Antibody mutations against an Ssb-like OB fold domain

The binder, an antibody Fv, covers a surface of β-strands and loops, rich in aromatic and basic side chains, on an OB fold domain-containing protein of the single-stranded DNA binding (Ssb-like) type. All structures and binding effects here are computed, not measured.

Target: MKISELKPGTGNATIELAEVTAIEEPRDVLTRFGKKTRVANATIKDESGEITLSLWGDDINRIAIGDKIKIENGWVSEFRGSPQISAGKYGKITKVE

Starting design: VH: QVQLVQSGAEVKKPGSSVKVSCKASGGTSKNQELSWVRQAPGQGLEWMGGIFLSLGTVNYAQKFQGRVTITADESTSTAYMELSSLRSEDTAVYYCARLGTDDDEERELVWGKGTTVTVSS VL: QSVLTQPPSVSAAPGQKVTISCSGSSSKLELLDFSWYQQLPGTAPKLLIYDNNKRFSGIPDRFSGSKSGTSATLGITGLQTGDEADYYCGTDDPTPVGGEVFGGGTKLTVL

The predicted pose of the binder on its target:
Amino acid sequence: MKISELKPGTGNATIELAEVTAIEEPRDVLTRFGKKTRVANATIKDESGEITLSLWGDDINRIAIGDKIKIENGWVSEFRGSPQISAGKYGKITKVE
Amino acid sequence: QVQLVQSGAEVKKPGSSVKVSCKASGGTSKNQELSWVRQAPGQGLEWMGGIFLSLGTVNYAQKFQGRVTITADESTSTAYMELSSLRSEDTAVYYCARLGTDDDEERELVWGKGTTVTVSS
Amino acid sequence: QSVLTQPPSVSAAPGQKVTISCSGSSSKLELLDFSWYQQLPGTAPKLLIYDNNKRFSGIPDRFSGSKSGTSATLGITGLQTGDEADYYCGTDDPTPVGGEVFGGGTKLTVL
């Protein structure tokens, strides 16, 4: 799928190729059941547009600005009124090349 | 310990909107998800969506995508759920819920007392 | 489409044991943790069990939880008339940021 096709509420979303253009500072958060984790919001782009990518846990350390990535089984939520994608427990982010 | 205080009962006409508030008091929680769950009379629990106040991230159940808007005001520790294009099937008690503390050793899930919304002509 | 299926009702006498099942329809549930809630008549739900088998603070040990694959079970021993309630299983939505799906609920009658 292209970034422009992603809608909030889409499960099993796939992005074949996108570039990481920015990564915000990580933050500590608690899920509804008190599970501690870290999140960093990144910006990724393809030829169709840009979207926020939520990097969780160890992915924060693996992914850097300038990386080309593929996302499989992503989930699309809403971030400040706009679509946002994350891989979460079920998906994966893979560096291309 | 956090308490969740919800706005009062509402009676609405079909086609209108309702906005329910949920204010946290008695504690501080900045990085936790707050969820909205409804229950129609005689029915089960139905998750509508949730918000992380510090992130601004909102996740909606697919059933409600396009009709529900969840927002928050961090300065007043208040979350809001607005449901538009109301129908009689939206008659329900609307709950907010989240963790009451940031402490890992004392994880308490706190529910508001609920807000009854009645949709009738 | 419901992800979690519960029996509509179960019943037993005071002092007896019951189990309430929660069957998942998605293989993705193998990676998720289950919770259980008690809802007494006219009240908000109360968390009983989280992380499949951990009792929430103040919940007596006659309540127990377990998970097998994509299914969860709530066990209640030493039934009391005050246990008569609706019981819901729940699990995280498959999204990474949260959300919850609930089973349809089970009415427990203590006769």

HC and LC mark the binder's heavy and light chains, each numbered sequentially, and residues without a chain label belong to the target. Each variant is compared with the working design, the best so far.

1. In the variant with tyrosine in place of LC Leu31 and glutamine in place of LC Asp51, the predicted hold on the target is weaker. Originally LC Leu31 rests against Tyr90 and LC Asp51 forms a salt bridge with Lys35. Losing that charge pair may matter, but the variant cannot be placed reliably, so its contacts are unknown.

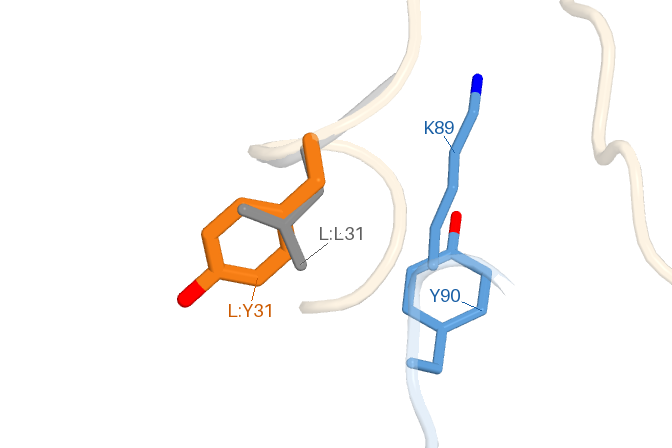
Tyrosine in place of LC Leu31 near Lys89 and Tyr90, overlaid on the earlier pose, with the old side chain gray, the new orange and target residues blue. In every panel, a dashed line is a polar contact in that particular model; a bond that most other predictions lack is treated as absent in the text.

2. With isoleucine in place of HC Val58 and threonine in place of LC Ser35, the predicted binding outlook is neutral. HC Ile58 keeps the backbone hydrogen bond to Glu78 and adds packing there, while LC Thr35 only grazes Phe33, which the serine lay against. Gain and loss may cancel, and neither mutation is kept.

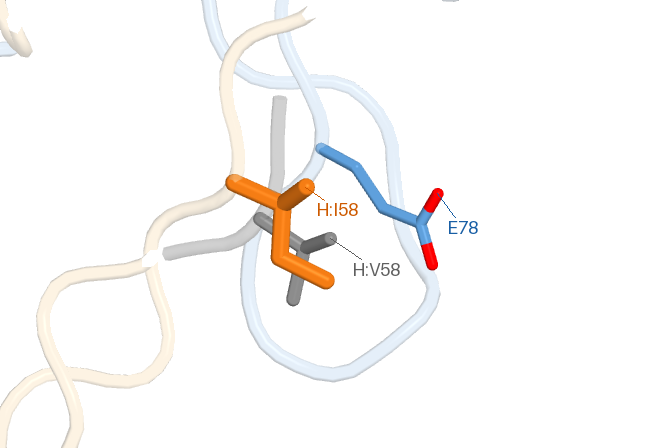
Isoleucine in place of HC Val58, with Glu78.

3. Carrying methionine in place of HC Thr57 and asparagine in place of LC Pro94, the binder is expected to attach more firmly. The methionine trades a hydrogen bond to Gln84 for packing against Trp56 and Gln84. The proline had no lasting contact, whereas the asparagine meets Tyr90 and hydrogen-bonds to the backbone of Lys89 and Tyr90. Unlike proline, it has NH groups to donate. Either change could be responsible, and both enter the working design.

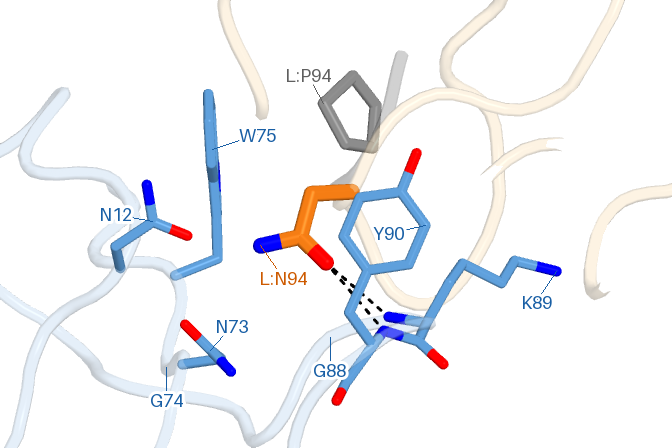
Asparagine in place of LC Pro94, with Asn73, Trp75, Lys89, Tyr90 and their neighbors.

4. What arginine in place of HC Gly56 does to predicted binding is strengthen it. The glycine only brushes Glu78, Phe79 and Arg80; the arginine lies against Phe79 and makes a backbone hydrogen bond to Gln84. Neighboring HC residues also gain packing, so the long side chain plausibly helps seat the whole CDR-H2 loop. It is kept.

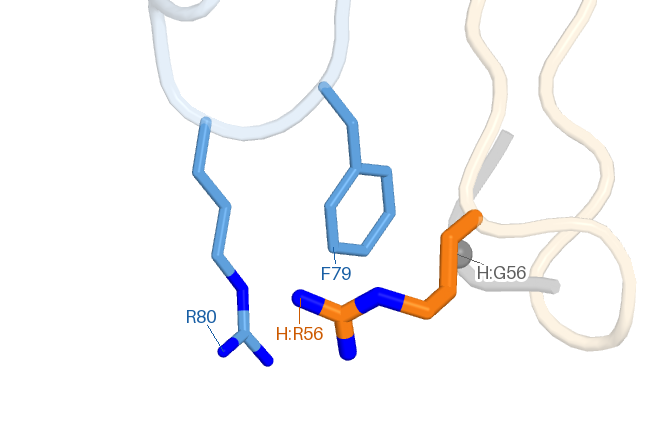
Arginine in place of HC Gly56, with Phe79 and Arg80.

5. For binding, isoleucine in place of both HC Leu55 and HC Val58 is predicted to be beneficial. HC Leu55 touches Val29 and Trp56; its branched replacement retains Trp56, reaches Arg27 and Val39, and makes a backbone hydrogen bond to Asn41. HC Ile58 keeps its hold on Glu78 and adds Phe79. Both seem to fit the strands more closely, and they are carried forward together.

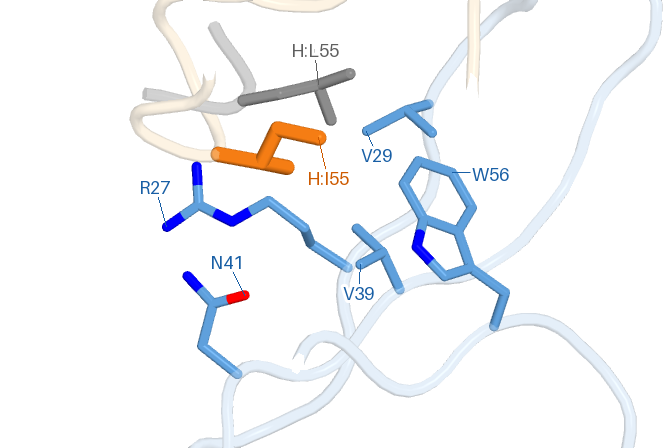
Isoleucine in place of HC Leu55, with Arg27, Val29, Val39, Asn41 and Trp56.

6. Swap in threonine in place of HC Phe52 and tyrosine in place of LC Asp92, and the modelled binder ends up weaker. The small threonine loses the ring's contact with Val29. The tyrosine reaches Phe33 but gives up the aspartate's salt bridge with Arg32 and packing against Lys89, suggesting that a neutral ring suits these basic neighbors poorly. The pair is dropped.

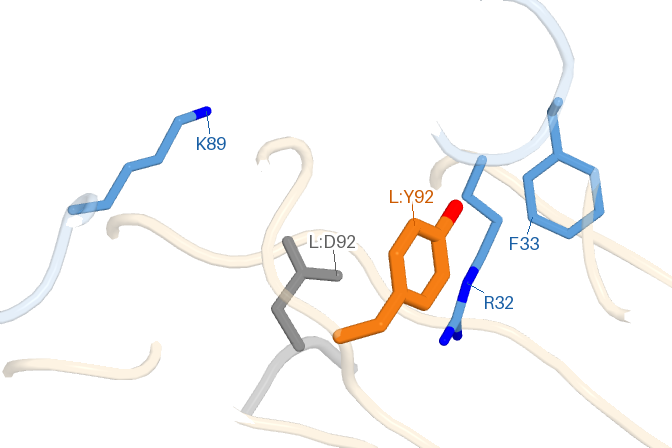
Tyrosine in place of LC Asp92, with Arg32, Phe33 and Lys89.

7. In the variant with tryptophan in place of HC Ser54 and phenylalanine in place of HC Asn59, the predicted hold is much weaker. The tryptophan preserves the backbone hydrogen bond to Arg27 and adds packing. The phenylalanine touches Trp75 but cannot reproduce the asparagine's hydrogen bonds to Trp75 and Ser77. Those lost bonds or the added bulk may explain the drop, and neither mutation stays.

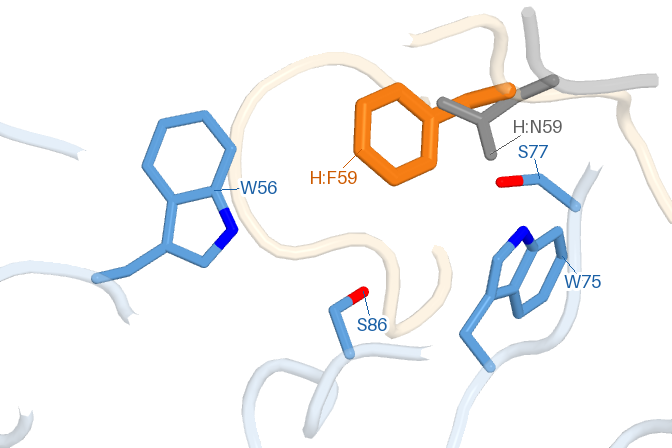
Phenylalanine in place of HC Asn59, with Trp56, Trp75, Ser77 and Ser86.

8. With tyrosine in place of HC Phe52, the predicted binding outlook is negative. The ring still meets Val29 and gains a hydrogen bond to the Leu30 backbone. However, HC Ile55 loses Arg27, HC Asn59 loses Ser77, and HC Arg56 loses the salt bridge it now has with Glu24. Accommodating the hydroxyl may shift the loop, so phenylalanine remains.

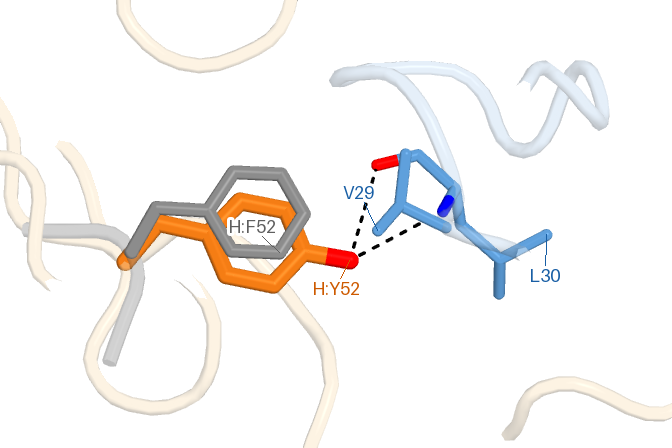
Tyrosine in place of HC Phe52, with Val29 and Leu30.

9. Carrying threonine in place of HC Asn31 and phenylalanine in place of HC Met57, the binder is expected to attach far less firmly. In the working design, HC Asn31 shares a backbone hydrogen bond with Leu30, and HC Met57 lies against Trp56 and Ser77. A rigid ring may fit worse than flexible methionine, but the modelled complex is too uncertain to tell. Both are discarded.

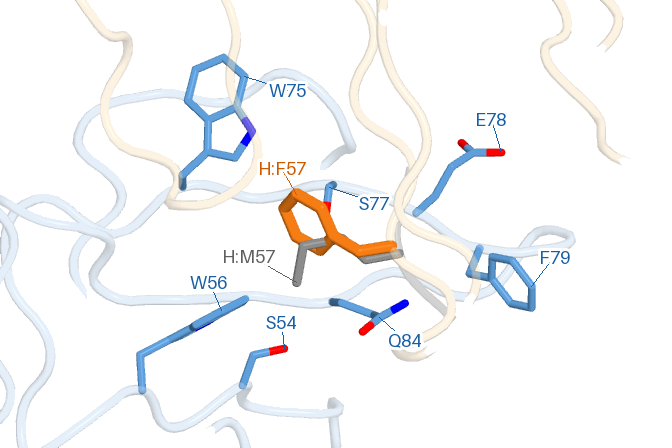
Phenylalanine in place of HC Met57, with Trp56, Ser77 and nearby target residues.

10. What isoleucine in place of LC Thr95 does to predicted binding is leave it about as is. Both side chains touch Trp75. A backbone hydrogen bond to Lys89 disappears, perhaps offset by new packing from LC Leu32 and LC Asn94. The threonine stays.

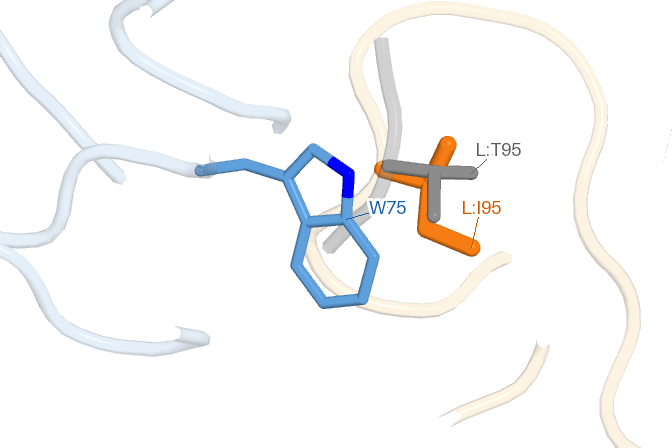
Isoleucine in place of LC Thr95, with Trp75.

11. For binding, glutamate in place of HC Asp104 together with isoleucine in place of LC Phe56 is predicted to be detrimental. Either acid makes only glancing contact near Lys36. The isoleucine loses the phenylalanine's contact with Phe33, and this missing aromatic pairing is the likelier cause. Neither is adopted.

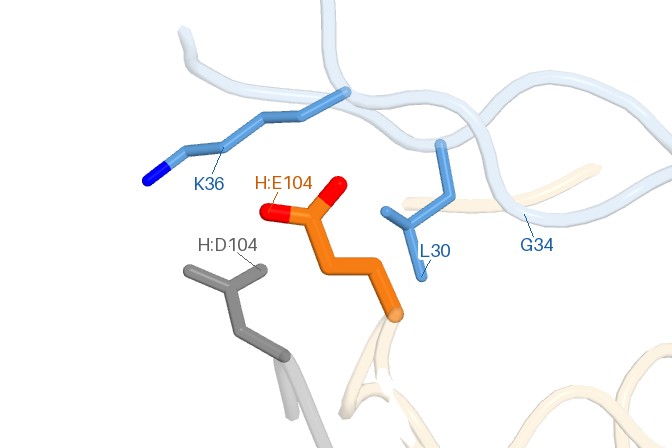
Glutamate in place of HC Asp104 near Leu30, Gly34 and Lys36, with the old binder overlaid on the new pose.

12. Swap in glutamine in place of HC Arg56 and glutamate in place of LC Gly98, and the binder ends up weaker in the prediction. Glutamine keeps the Phe79 and Gln84 contacts but, being uncharged, loses the Glu24 salt bridge. The glutamate touches Trp75 but forfeits the glycine's backbone hydrogen bond to Arg32. Either loss could matter, and the working design stands.

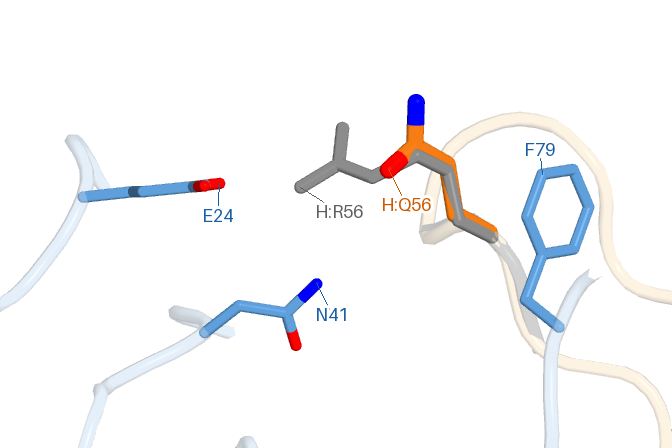
Glutamine in place of HC Arg56, with Glu24, Asn41 and Phe79.

13. In the variant with aspartate in place of HC Asn59 and tryptophan in place of HC Arg107, the computed hold is much weaker. The tryptophan keeps Gly34 and exchanges Leu30 for Phe33. Aspartate touches Trp75 but, like phenylalanine earlier, loses the hydrogen bonds to Trp75 and Ser77. This points toward a need for the amide, though neither variant tests it alone. Both mutations are dropped.

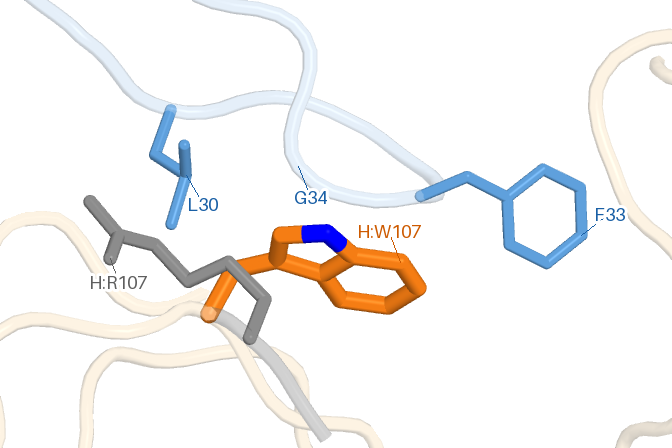
Tryptophan in place of HC Arg107, with Leu30, Phe33 and Gly34.

14. With leucine in place of HC Met57 and glutamine in place of LC Asp92, the predicted binding outlook is negative. The shorter leucine only skims Trp56 and Ser77, where methionine sat closely. Glutamine keeps Lys89 but loses the Arg32 salt bridge. Reach and charge may both count, and neither mutation is retained.

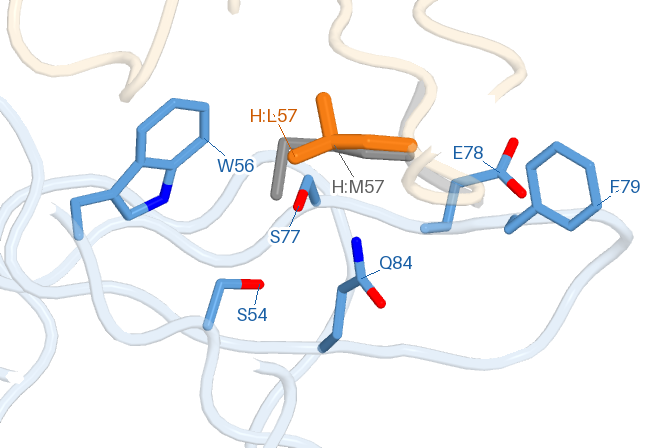
Leucine in place of HC Met57, with Trp56, Ser77 and nearby target residues.

15. Carrying valine in place of HC Asp103 and glutamate in place of LC Asp92, the binder is expected to attach more firmly. HC Asp103 hardly reaches Leu30, and the valine has no persistent contact. The longer glutamate still lies against Lys89 and moves its salt bridge from Arg32 to that lysine. This pairing is a plausible cause, though the valine may act indirectly. Both are kept.

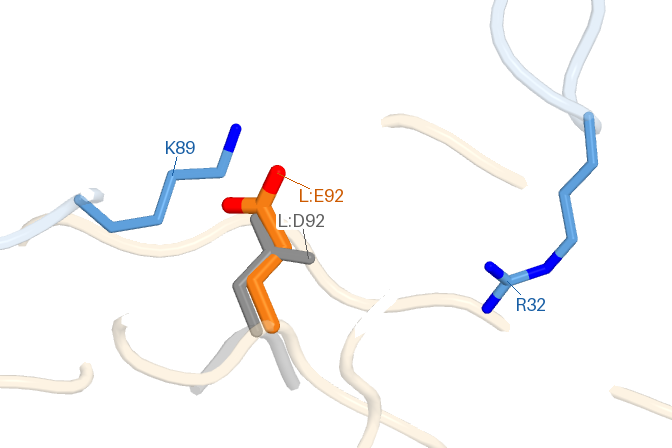
Glutamate in place of LC Asp92, with Arg32 and Lys89.

Variant 15 is the best design overall, with a confidently modelled interface and much stronger predicted binding than the start. It carries HC Ile55, HC Arg56, HC Met57, HC Ile58, HC Val103, LC Glu92 and LC Asn94.

Final design: VH: QVQLVQSGAEVKKPGSSVKVSCKASGGTSKNQELSWVRQAPGQGLEWMGGIFLSIRMINYAQKFQGRVTITADESTSTAYMELSSLRSEDTAVYYCARLGTDVDEERELVWGKGTTVTVSS VL: QSVLTQPPSVSAAPGQKVTISCSGSSSKLELLDFSWYQQLPGTAPKLLIYDNNKRFSGIPDRFSGSKSGTSATLGITGLQTGDEADYYCGTEDNTPVGGEVFGGGTKLTVL

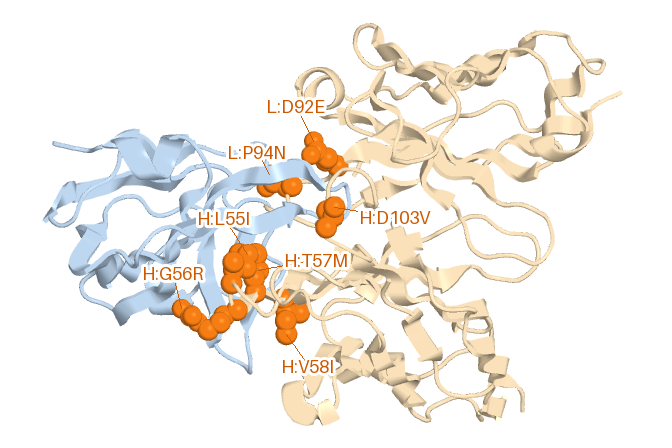
The final complex, with the target pale blue, the binder pale orange and side chains that differ from the start as orange spheres.

The predictions favor a CDR-H2 loop fitted closely to the target's strands: phenylalanine at HC 52 against Val29, isoleucines at HC 55 and HC 58, and flexible methionine at HC 57 against Trp56. They also favor a long, positive side chain at HC 56 by Phe79 and Glu24, and an amide at HC 59 for Trp75 and Ser77.

On the light chain, they favor acids at LC 51 and LC 92 facing Lys35 and Lys89, a ring at LC 56 beside Phe33, and asparagine at LC 94 for the backbone of Lys89 and Tyr90. They argue against neutralizing those charges, putting larger rings into CDR-H2, or gaining a hydrogen bond at the expense of neighboring contacts. Most of these preferences come from paired mutations; the firmest, each tested alone, are arginine over glycine at HC 56 and phenylalanine over tyrosine at HC 52.